Mutations in a minibinder against a lipoate-protein ligase

A phenylalanine on a strand of the target, lipoate-protein ligase from Desulfurococcaceae, presented its aromatic ring to a loop and a helix of a 77-residue minibinder. All structures were computed, and the consequences of each mutation were judged from those predictions rather than measured.

Target sequence: MLKSESIVLRHGKTVKIDLVLSDDCRVQEIIISGDFFIYPEESLEGLEERLKGCGEPACIEEAFKTLESSTLLGVNFEDVKRRIAEAVEKCTGVRGGGAD

Starting binder: NLEKLKKAVGVRNRDQKYDKNGNPVYDVTEEEAIKLAEIYEREAKKRGIKIEIELDKDGILTIIFEDGEKIIFPIQQ

Folding the sequences together gives this model.
Amino acid sequence: MLKSESIVLRHGKTVKIDLVLSDDCRVQEIIISGDFFIYPEESLEGLEERLKGCGEPACIEEAFKTLESSTLLGVNFEDVKRRIAEAVEKCTGVRGGGAD
Amino acid sequence: NLEKLKKAVGVRNRDQKYDKNGNPVYDVTEEEAIKLAEIYEREAKKRGIKIEIELDKDGILTIIFEDGEKIIFPIQQ
């Protein structure tokens, strides 16, 4: 059973996180969008790709380290990270998905 | 390289604004405008790409690329 969620953050500019979690509460799809600035732009795509498959805080933390060399304006990605981690933890704590 | 420089601003903006000529428009603060001008000038110089950076009296920062395409940054406060 897939879980879809849209998370909206307001830190000057609006950031939207469209998140789909797998039955075992791993990130299956994620799109981070908004009217914020990131350079180089492939840093965001790289983050989204590295988040796919994450089901634990260490995986999420490691994925966000790729942004350390990027210029970010109008967004606090620590809050983005926290909200993603919370969604995964909530998924795990509620049901944990199905019997795999 | 020129396409990557143009894409440095905004990612997957679902409500992308455009002016009447089809140029992308991004509302910015004064601080953001300064940083963006620095980023575009630095990165264009590294790539050997010519750009023009204009700030008009109405507080509109415009980045003009060598192929004539523009990105518009109205400074909000």

At the start, this ring, target Phe37, lay against binder Val9, Tyr26, Val28 and Leu36, while the binder's second helix covered target Tyr39 and Leu73. Each design was made from the best binder so far, the incumbent, and compared with it.

The first design put serine in place of Ile39, a second-helix residue resting against target Tyr39 and Thr71. It was expected to be a weaker binder and was dropped. No reliable pose emerged, but a small polar side chain would probably leave the tyrosine ring poorly covered.

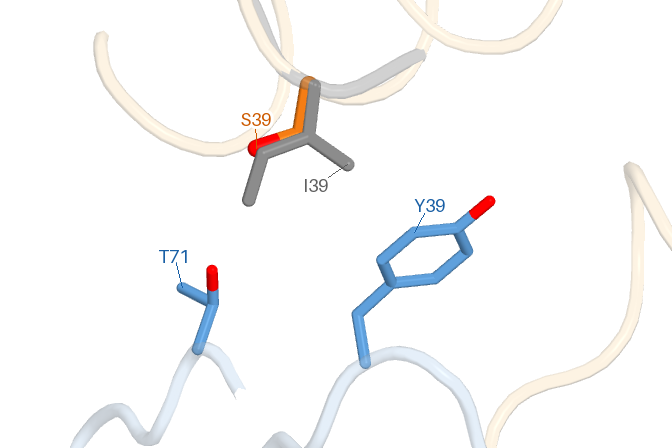
Serine in place of Ile39, overlaid on the earlier pose, with the old side chain gray, the new one orange, and target Tyr39 and Thr71 blue. The close-ups each come from a single predicted structure, whose polar contacts are dashed; the text goes by what most predictions agree on, which may be fewer bonds.

The second design combined leucine in place of Lys6, a first-helix residue without a consistent target partner, with histidine in place of Arg12, a loop residue that touched target Ser33 and formed a salt bridge with target Glu48. A weaker binder was expected, and neither mutation was kept. The pose was uncertain. Histidine, shorter and mostly neutral, may have forfeited the salt bridge, though the leucine could also have contributed.

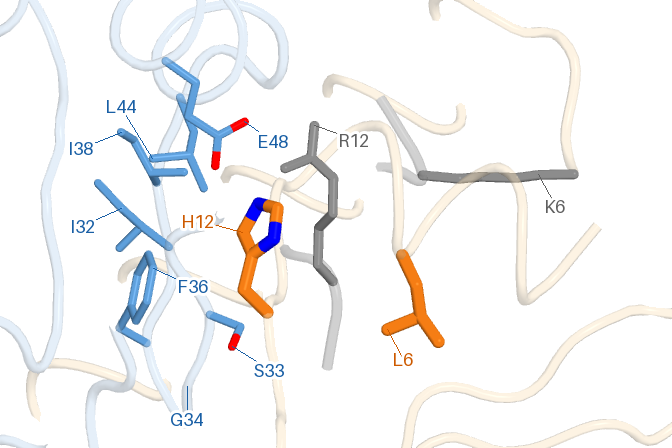
Histidine in place of Arg12 and leucine in place of Lys6, with target Ser33, Phe36 and Glu48.

Next came phenylalanine in place of Arg14, which sat in the loop near the like charge of target Lys16, and lysine in place of Glu32, which reached from the second helix to target Lys13 and Leu73. The pair was expected to bind more weakly and was discarded. The binder could not be placed reliably. Turning the salt bridge with target Lys13 into a repulsion was a plausible cause, but was not tested alone.

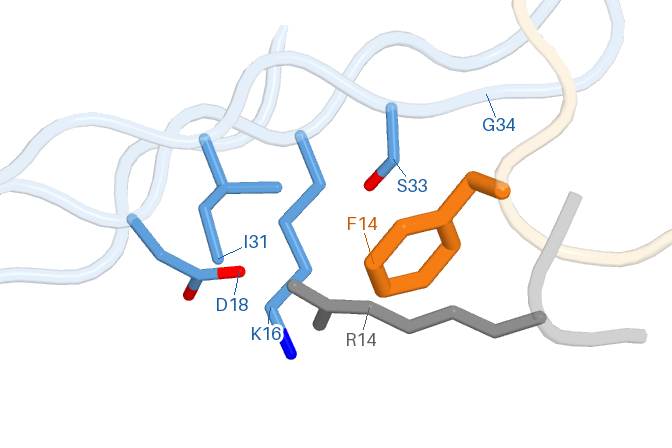
Phenylalanine in place of Arg14, overlaid on the earlier pose near target Lys16, Asp18 and Ile31.

Tyrosine in place of Lys4 altered a first-helix residue that formed a salt bridge with target Glu42. Binding was expected to be about the same, so the incumbent stayed. The tyrosine only grazed the glutamate, suggesting that the charge pair had contributed little.

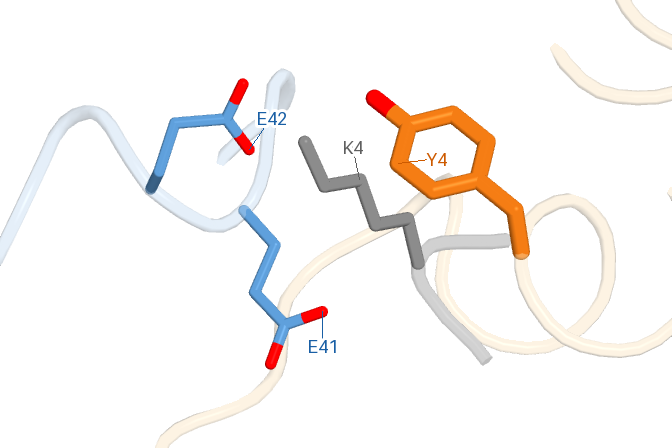
Tyrosine in place of Lys4, with target Glu41 and Glu42.

On the second helix, valine in place of Glu43 changed a side chain that both lay against target Tyr39 and hydrogen-bonded to it. This design was expected to be a weaker binder and was set aside. Its contacts were unresolved, but valine cannot make that side-chain hydrogen bond and suits helices less well, either of which might have mattered.

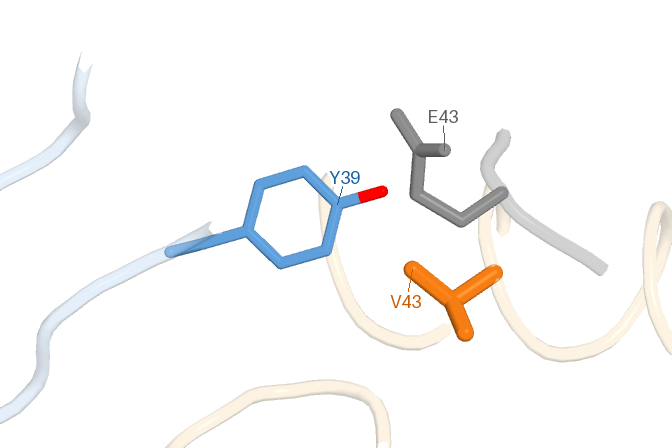
Valine in place of Glu43, with target Tyr39.

The sixth design introduced tryptophan in place of Val28, one of the loop residues touching target Phe37. The expectation was a weaker binder, leaving the incumbent unchanged. No dependable pose was found; the bulky indole may have crowded the space around the target's ring.

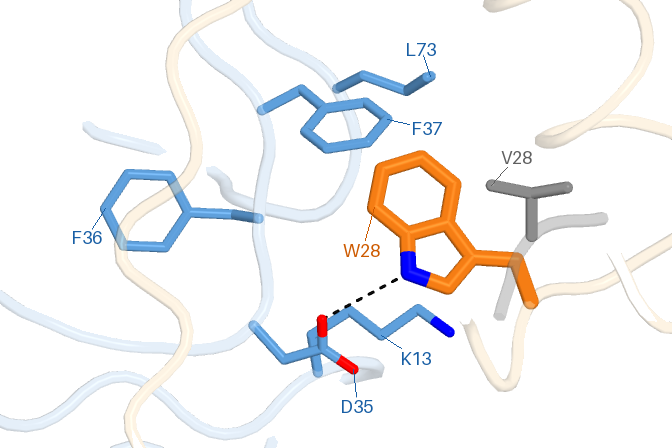
Tryptophan in place of Val28, with target Lys13, Phe37 and Leu73.

Glutamine in place of Ile39 revisited the helix contact with target Tyr39 and Thr71. It was expected to give a weaker binder and was not retained. As with serine, the pose was uncertain. That both a short and a long polar residue fared poorly suggested a preference for nonpolar surface here.

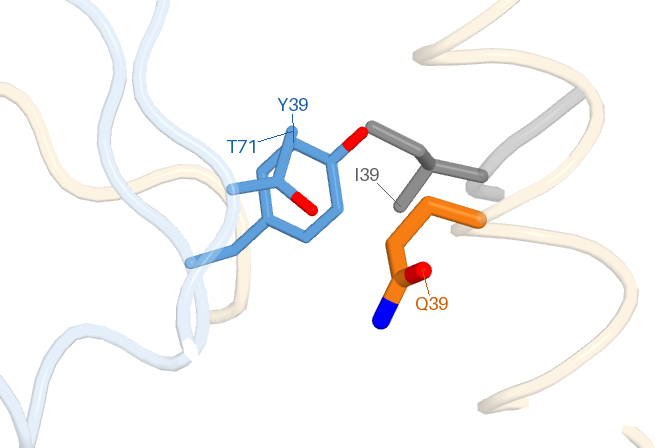
Glutamine in place of Ile39, with target Tyr39 and Thr71.

The eighth design had threonine in place of Val11, a loop residue lying against target Ile38 and Leu44. It was expected to be a far stronger binder and became the incumbent. Thr11 now touched target Phe37 instead, and binder Arg12 gained contact with target Phe36. Threonine has nearly the shape of valine, with a hydroxyl replacing one methyl, so the added polarity may have encouraged the loop to settle differently along the target.

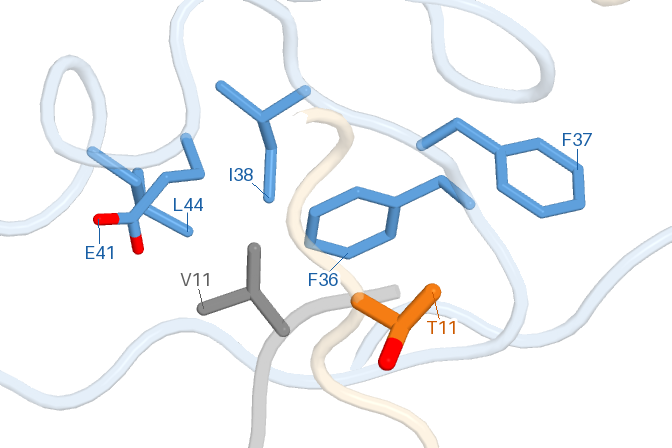
Threonine in place of Val11, with target Phe36, Phe37, Ile38 and Leu44.

Phenylalanine in place of Tyr26 removed the hydroxyl from a loop residue that leaned on target Phe37. A far weaker binder was expected, so tyrosine stayed. The new ring made no consistent target contact. Binder Ala8 also lost the backbone hydrogen bond it had with target Glu41, and the contacts just gained by binder Thr11 and Arg12 disappeared. The hydroxyl may have helped organize the loop, although the contacts did not show how.

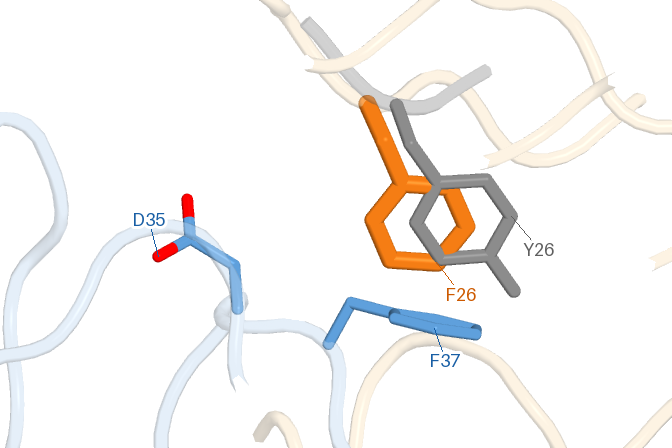
Phenylalanine in place of Tyr26, with target Asp35 and Phe37.

Valine in place of Ala8 enlarged the loop residue whose backbone bonded to that of target Glu41. This design was expected to be a stronger binder, and Val8 was carried forward with Thr11. The valine preserved the hydrogen bond and reached target Tyr39, so extra nonpolar contact was a possible explanation, though that contact was not present in every model containing Val8.

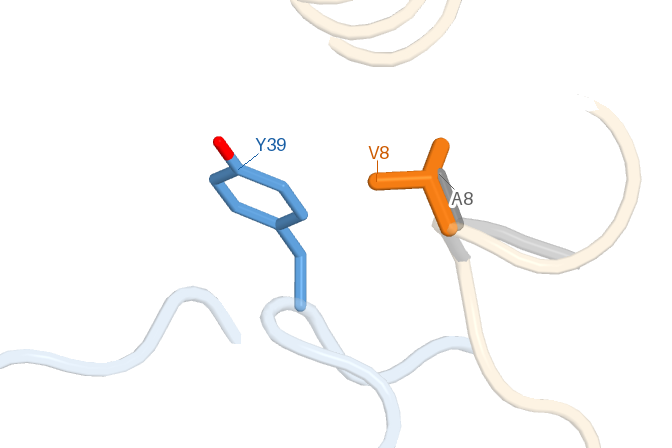
Valine in place of Ala8, with target Tyr39.

The eleventh design paired arginine in place of Val9, a loop contact with target Phe37, and aspartate in place of Glu43, the hydrogen-bond partner of target Tyr39. It was expected to bind far more weakly and was rejected. Without a trustworthy pose, the cause remained open: arginine may have brought charge into a nonpolar cluster, or aspartate may have fallen short of the tyrosine.

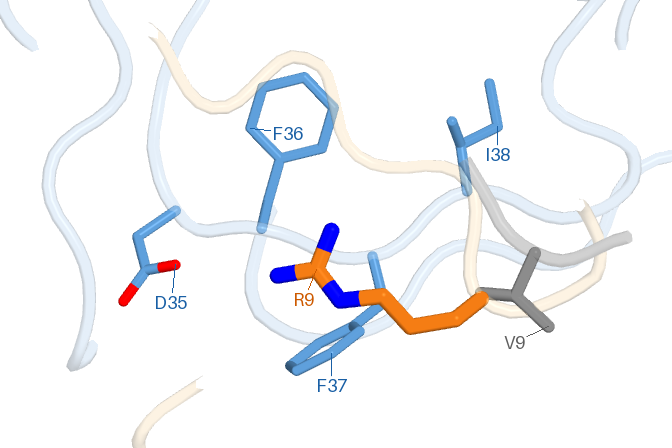
Arginine in place of Val9, with target Asp35, Phe36, Phe37 and Ile38.

Two loop mutations followed: threonine in place of Gly10, which shared a backbone hydrogen bond with target Ile38, and isoleucine in place of Arg14, which by then had no regular target partner. Together they were expected to make a stronger binder, and both entered the incumbent. Thr10 kept the backbone bond, nestled against target Ile38 and Leu44, and hydrogen-bonded to the backbone of target Glu41. Ile14 lay across target Thr14, Ser33 and Gly34, while binder Asn13 gained a hydrogen bond to target Asp35. Both new side chains plausibly helped by covering more surface, but their contributions could not be separated.

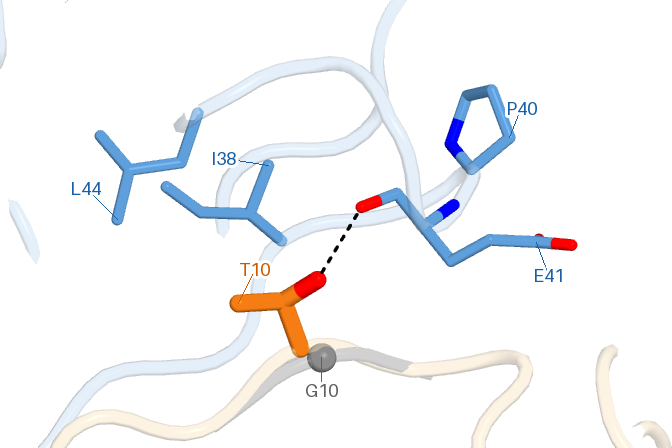
Threonine in place of Gly10, with target Ile38, Pro40, Glu41 and Leu44.

Valine in place of Ile53 shortened a first-strand residue that made no lasting contact with the target. The design was expected to bind about as well as the incumbent and was not adopted. Valine likewise stayed clear of the target, and the fold apparently tolerated it.

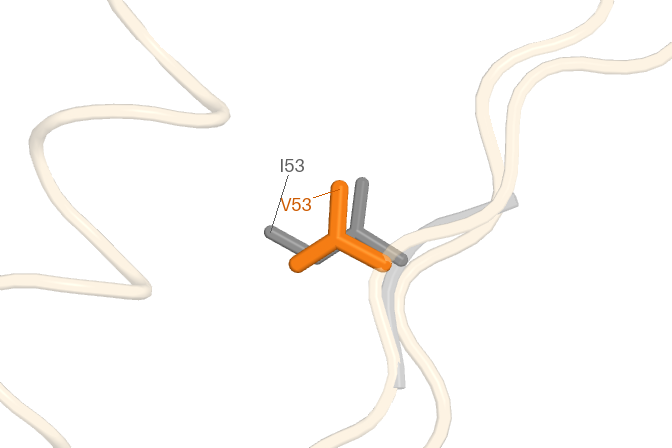
Valine in place of Ile53, with no target residue near enough to be drawn.

The fourteenth design tried phenylalanine in place of Thr10, which engaged target Ile38, Glu41 and Leu44. It was expected to be a far weaker binder, and threonine remained. The ring touched target Glu41 and Leu44, and the backbone bond survived, but the packing against target Ile38 and the hydrogen bond to target Glu41 were gone. Binder Arg12 also lost target Phe36, and binder Asn13 its bond to target Asp35. A large side chain with no hydroxyl probably unsettled this stretch of loop.

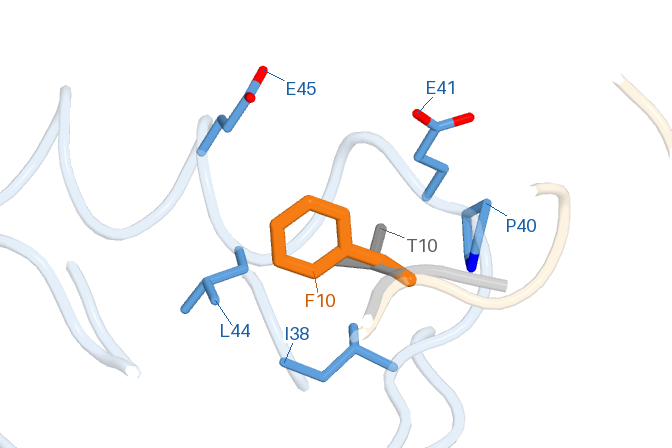
Phenylalanine in place of Thr10, with target Ile38, Glu41 and Leu44.

On the third strand, glutamine in place of Phe73 changed a residue whose ring met target Phe37. Far weaker binding was expected, and the incumbent stood. Glutamine scarcely reached the target's ring. Although binder Thr11 gained a hydrogen bond to the backbone of target Phe36, binder Thr10 stopped packing against target Ile38 and binder Asn13 lost its bond to target Asp35. The aromatic pairing may therefore have helped position the loop.

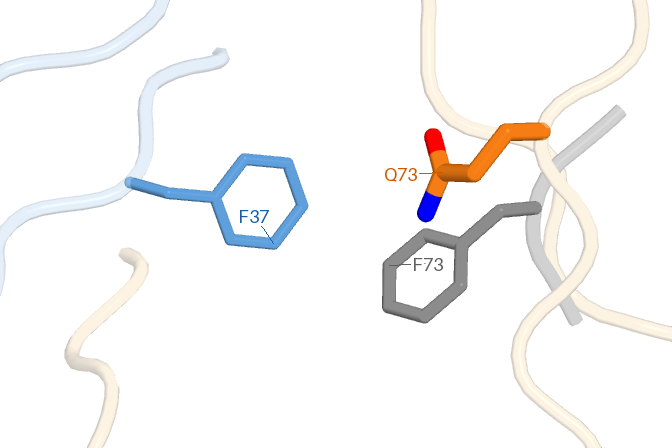
Glutamine in place of Phe73, with target Phe37.

Another design carried phenylalanine in place of Val9, then touching target Phe37 and Tyr39, and leucine in place of Arg12. The arginine had hydrogen-bonded to the backbones of target Ile32 and Gly34, lain along target Ser33, Phe36 and Leu44, and paired with target Glu48. The result was expected to be a far weaker binder and was dropped. No reliable pose was obtained; crowding by the ring, loss of arginine's polar contacts, or both could have been responsible.

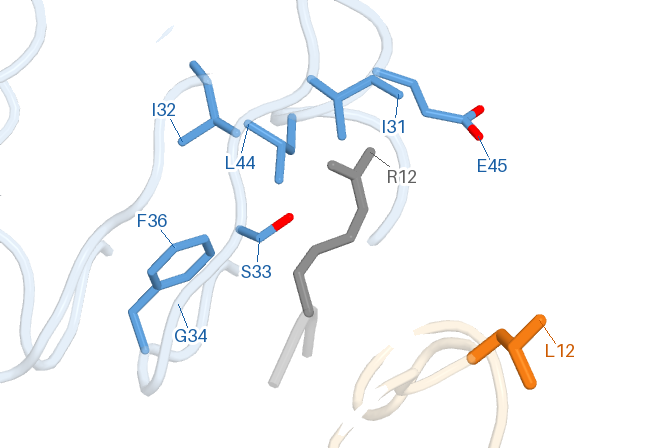
Leucine in place of Arg12, overlaid on the earlier pose near target Ile32, Ser33, Phe36 and Leu44.

Alanine in place of Arg12 then changed that residue alone, trimming the side chain that reached target Ile32 and Glu48. This too was expected to be a far weaker binder, so arginine was retained. Alanine kept only the contact with target Ser33 and the backbone bond to target Gly34. Nearby, binder Asn13 parted from target Asp35, and binder Ile14 from target Ser33. Arginine's length and charged tip thus appeared to anchor the loop.

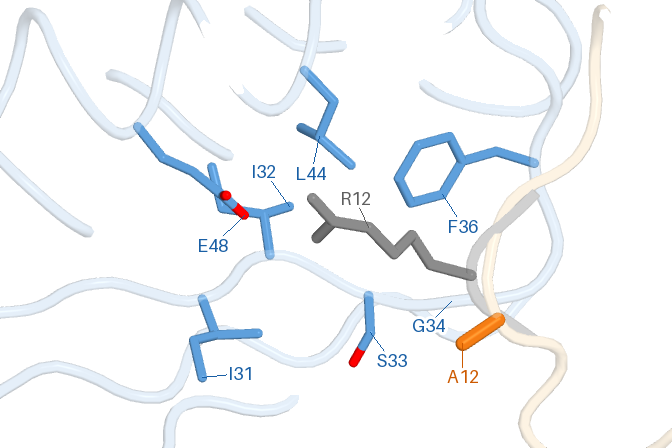
Alanine in place of Arg12, with target Ile32, Ser33, Gly34 and Glu48.

The eighteenth design joined threonine in place of Val8, whose backbone bonded to target Glu41, with leucine in place of Ile39, which rested on target Tyr39. A far weaker binder was expected, and both were discarded. Each new residue touched target Tyr39, and binder Thr11 gained target Phe36. However, the backbone bond at binder position 8 vanished, as did binder Thr10's hydrogen bonds and its packing against target Ile38. The loop had probably shifted, though neither mutation could be singled out.

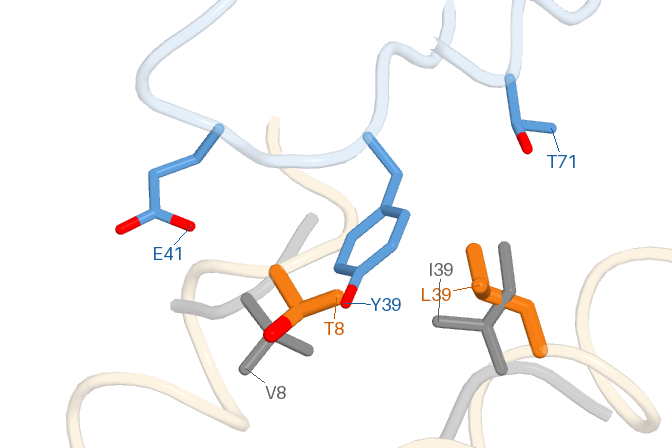
Threonine in place of Val8 and leucine in place of Ile39, with target Tyr39, Glu41 and Thr71.

Isoleucine in place of Thr11 and isoleucine in place of Tyr26 altered two loop residues bordering target Phe37. The design was expected to be a weaker binder and did not displace the incumbent. Both isoleucines still touched the ring, but binder Arg12 lost target Phe36 and binder Asn13 its bond to target Asp35. This agreed with the earlier single mutations, which had favored hydroxyl-bearing residues at both positions, possibly for their effect on loop shape.

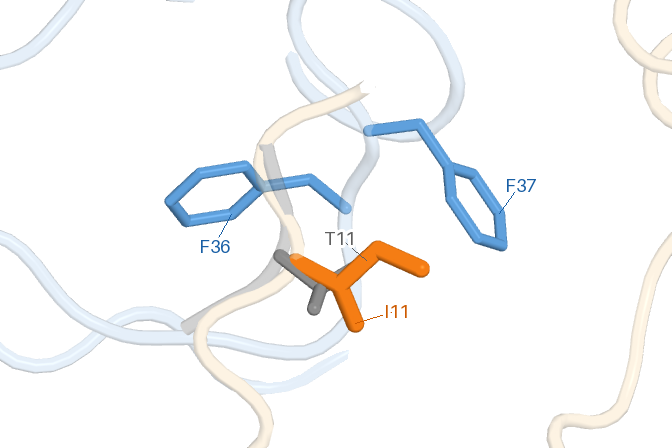
Isoleucine in place of Thr11, with target Phe36 and Phe37.

The best design overall was the twelfth, with valine in place of Ala8, threonine in place of both Gly10 and Val11, and isoleucine in place of Arg14. Its interface was predicted with confidence, and it was expected to be a far stronger binder than the starting design.

Final binder: NLEKLKKVVTTRNIDQKYDKNGNPVYDVTEEEAIKLAEIYEREAKKRGIKIEIELDKDGILTIIFEDGEKIIFPIQQ

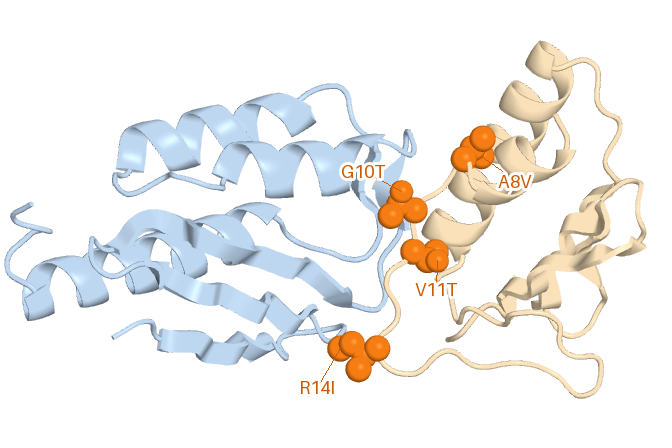
The whole final complex, with the target pale blue, the binder pale orange and the side chains that differ from the start as orange spheres.

The predictions favored a binder whose loop, from position 8 to 14, made backbone hydrogen bonds with target Gly34, Ile38 and Glu41. Within that loop they preferred valine to alanine at 8, compact, hydroxyl-bearing threonines at 10 and 11, and arginine at 12, long enough to lie along target Phe36 and pair with target Glu48. Isoleucine at 14 added nonpolar contact, though it was tested only alongside binder Thr10. Around target Phe37, they favored tyrosine at binder position 26, phenylalanine at 73 and valine at 28; the case for valine at 9 rested on paired mutations. On the second helix, nonpolar Ile39 and hydrogen-bonding Glu43 suited target Tyr39, while binder Glu32 complemented target Lys13. The changes to avoid, according to the predictions, were bulky rings at binder positions 10 and 28, polar side chains at 39 and 73, valine at 43, shortening Arg12, and removing the hydroxyl from Thr11 or Tyr26.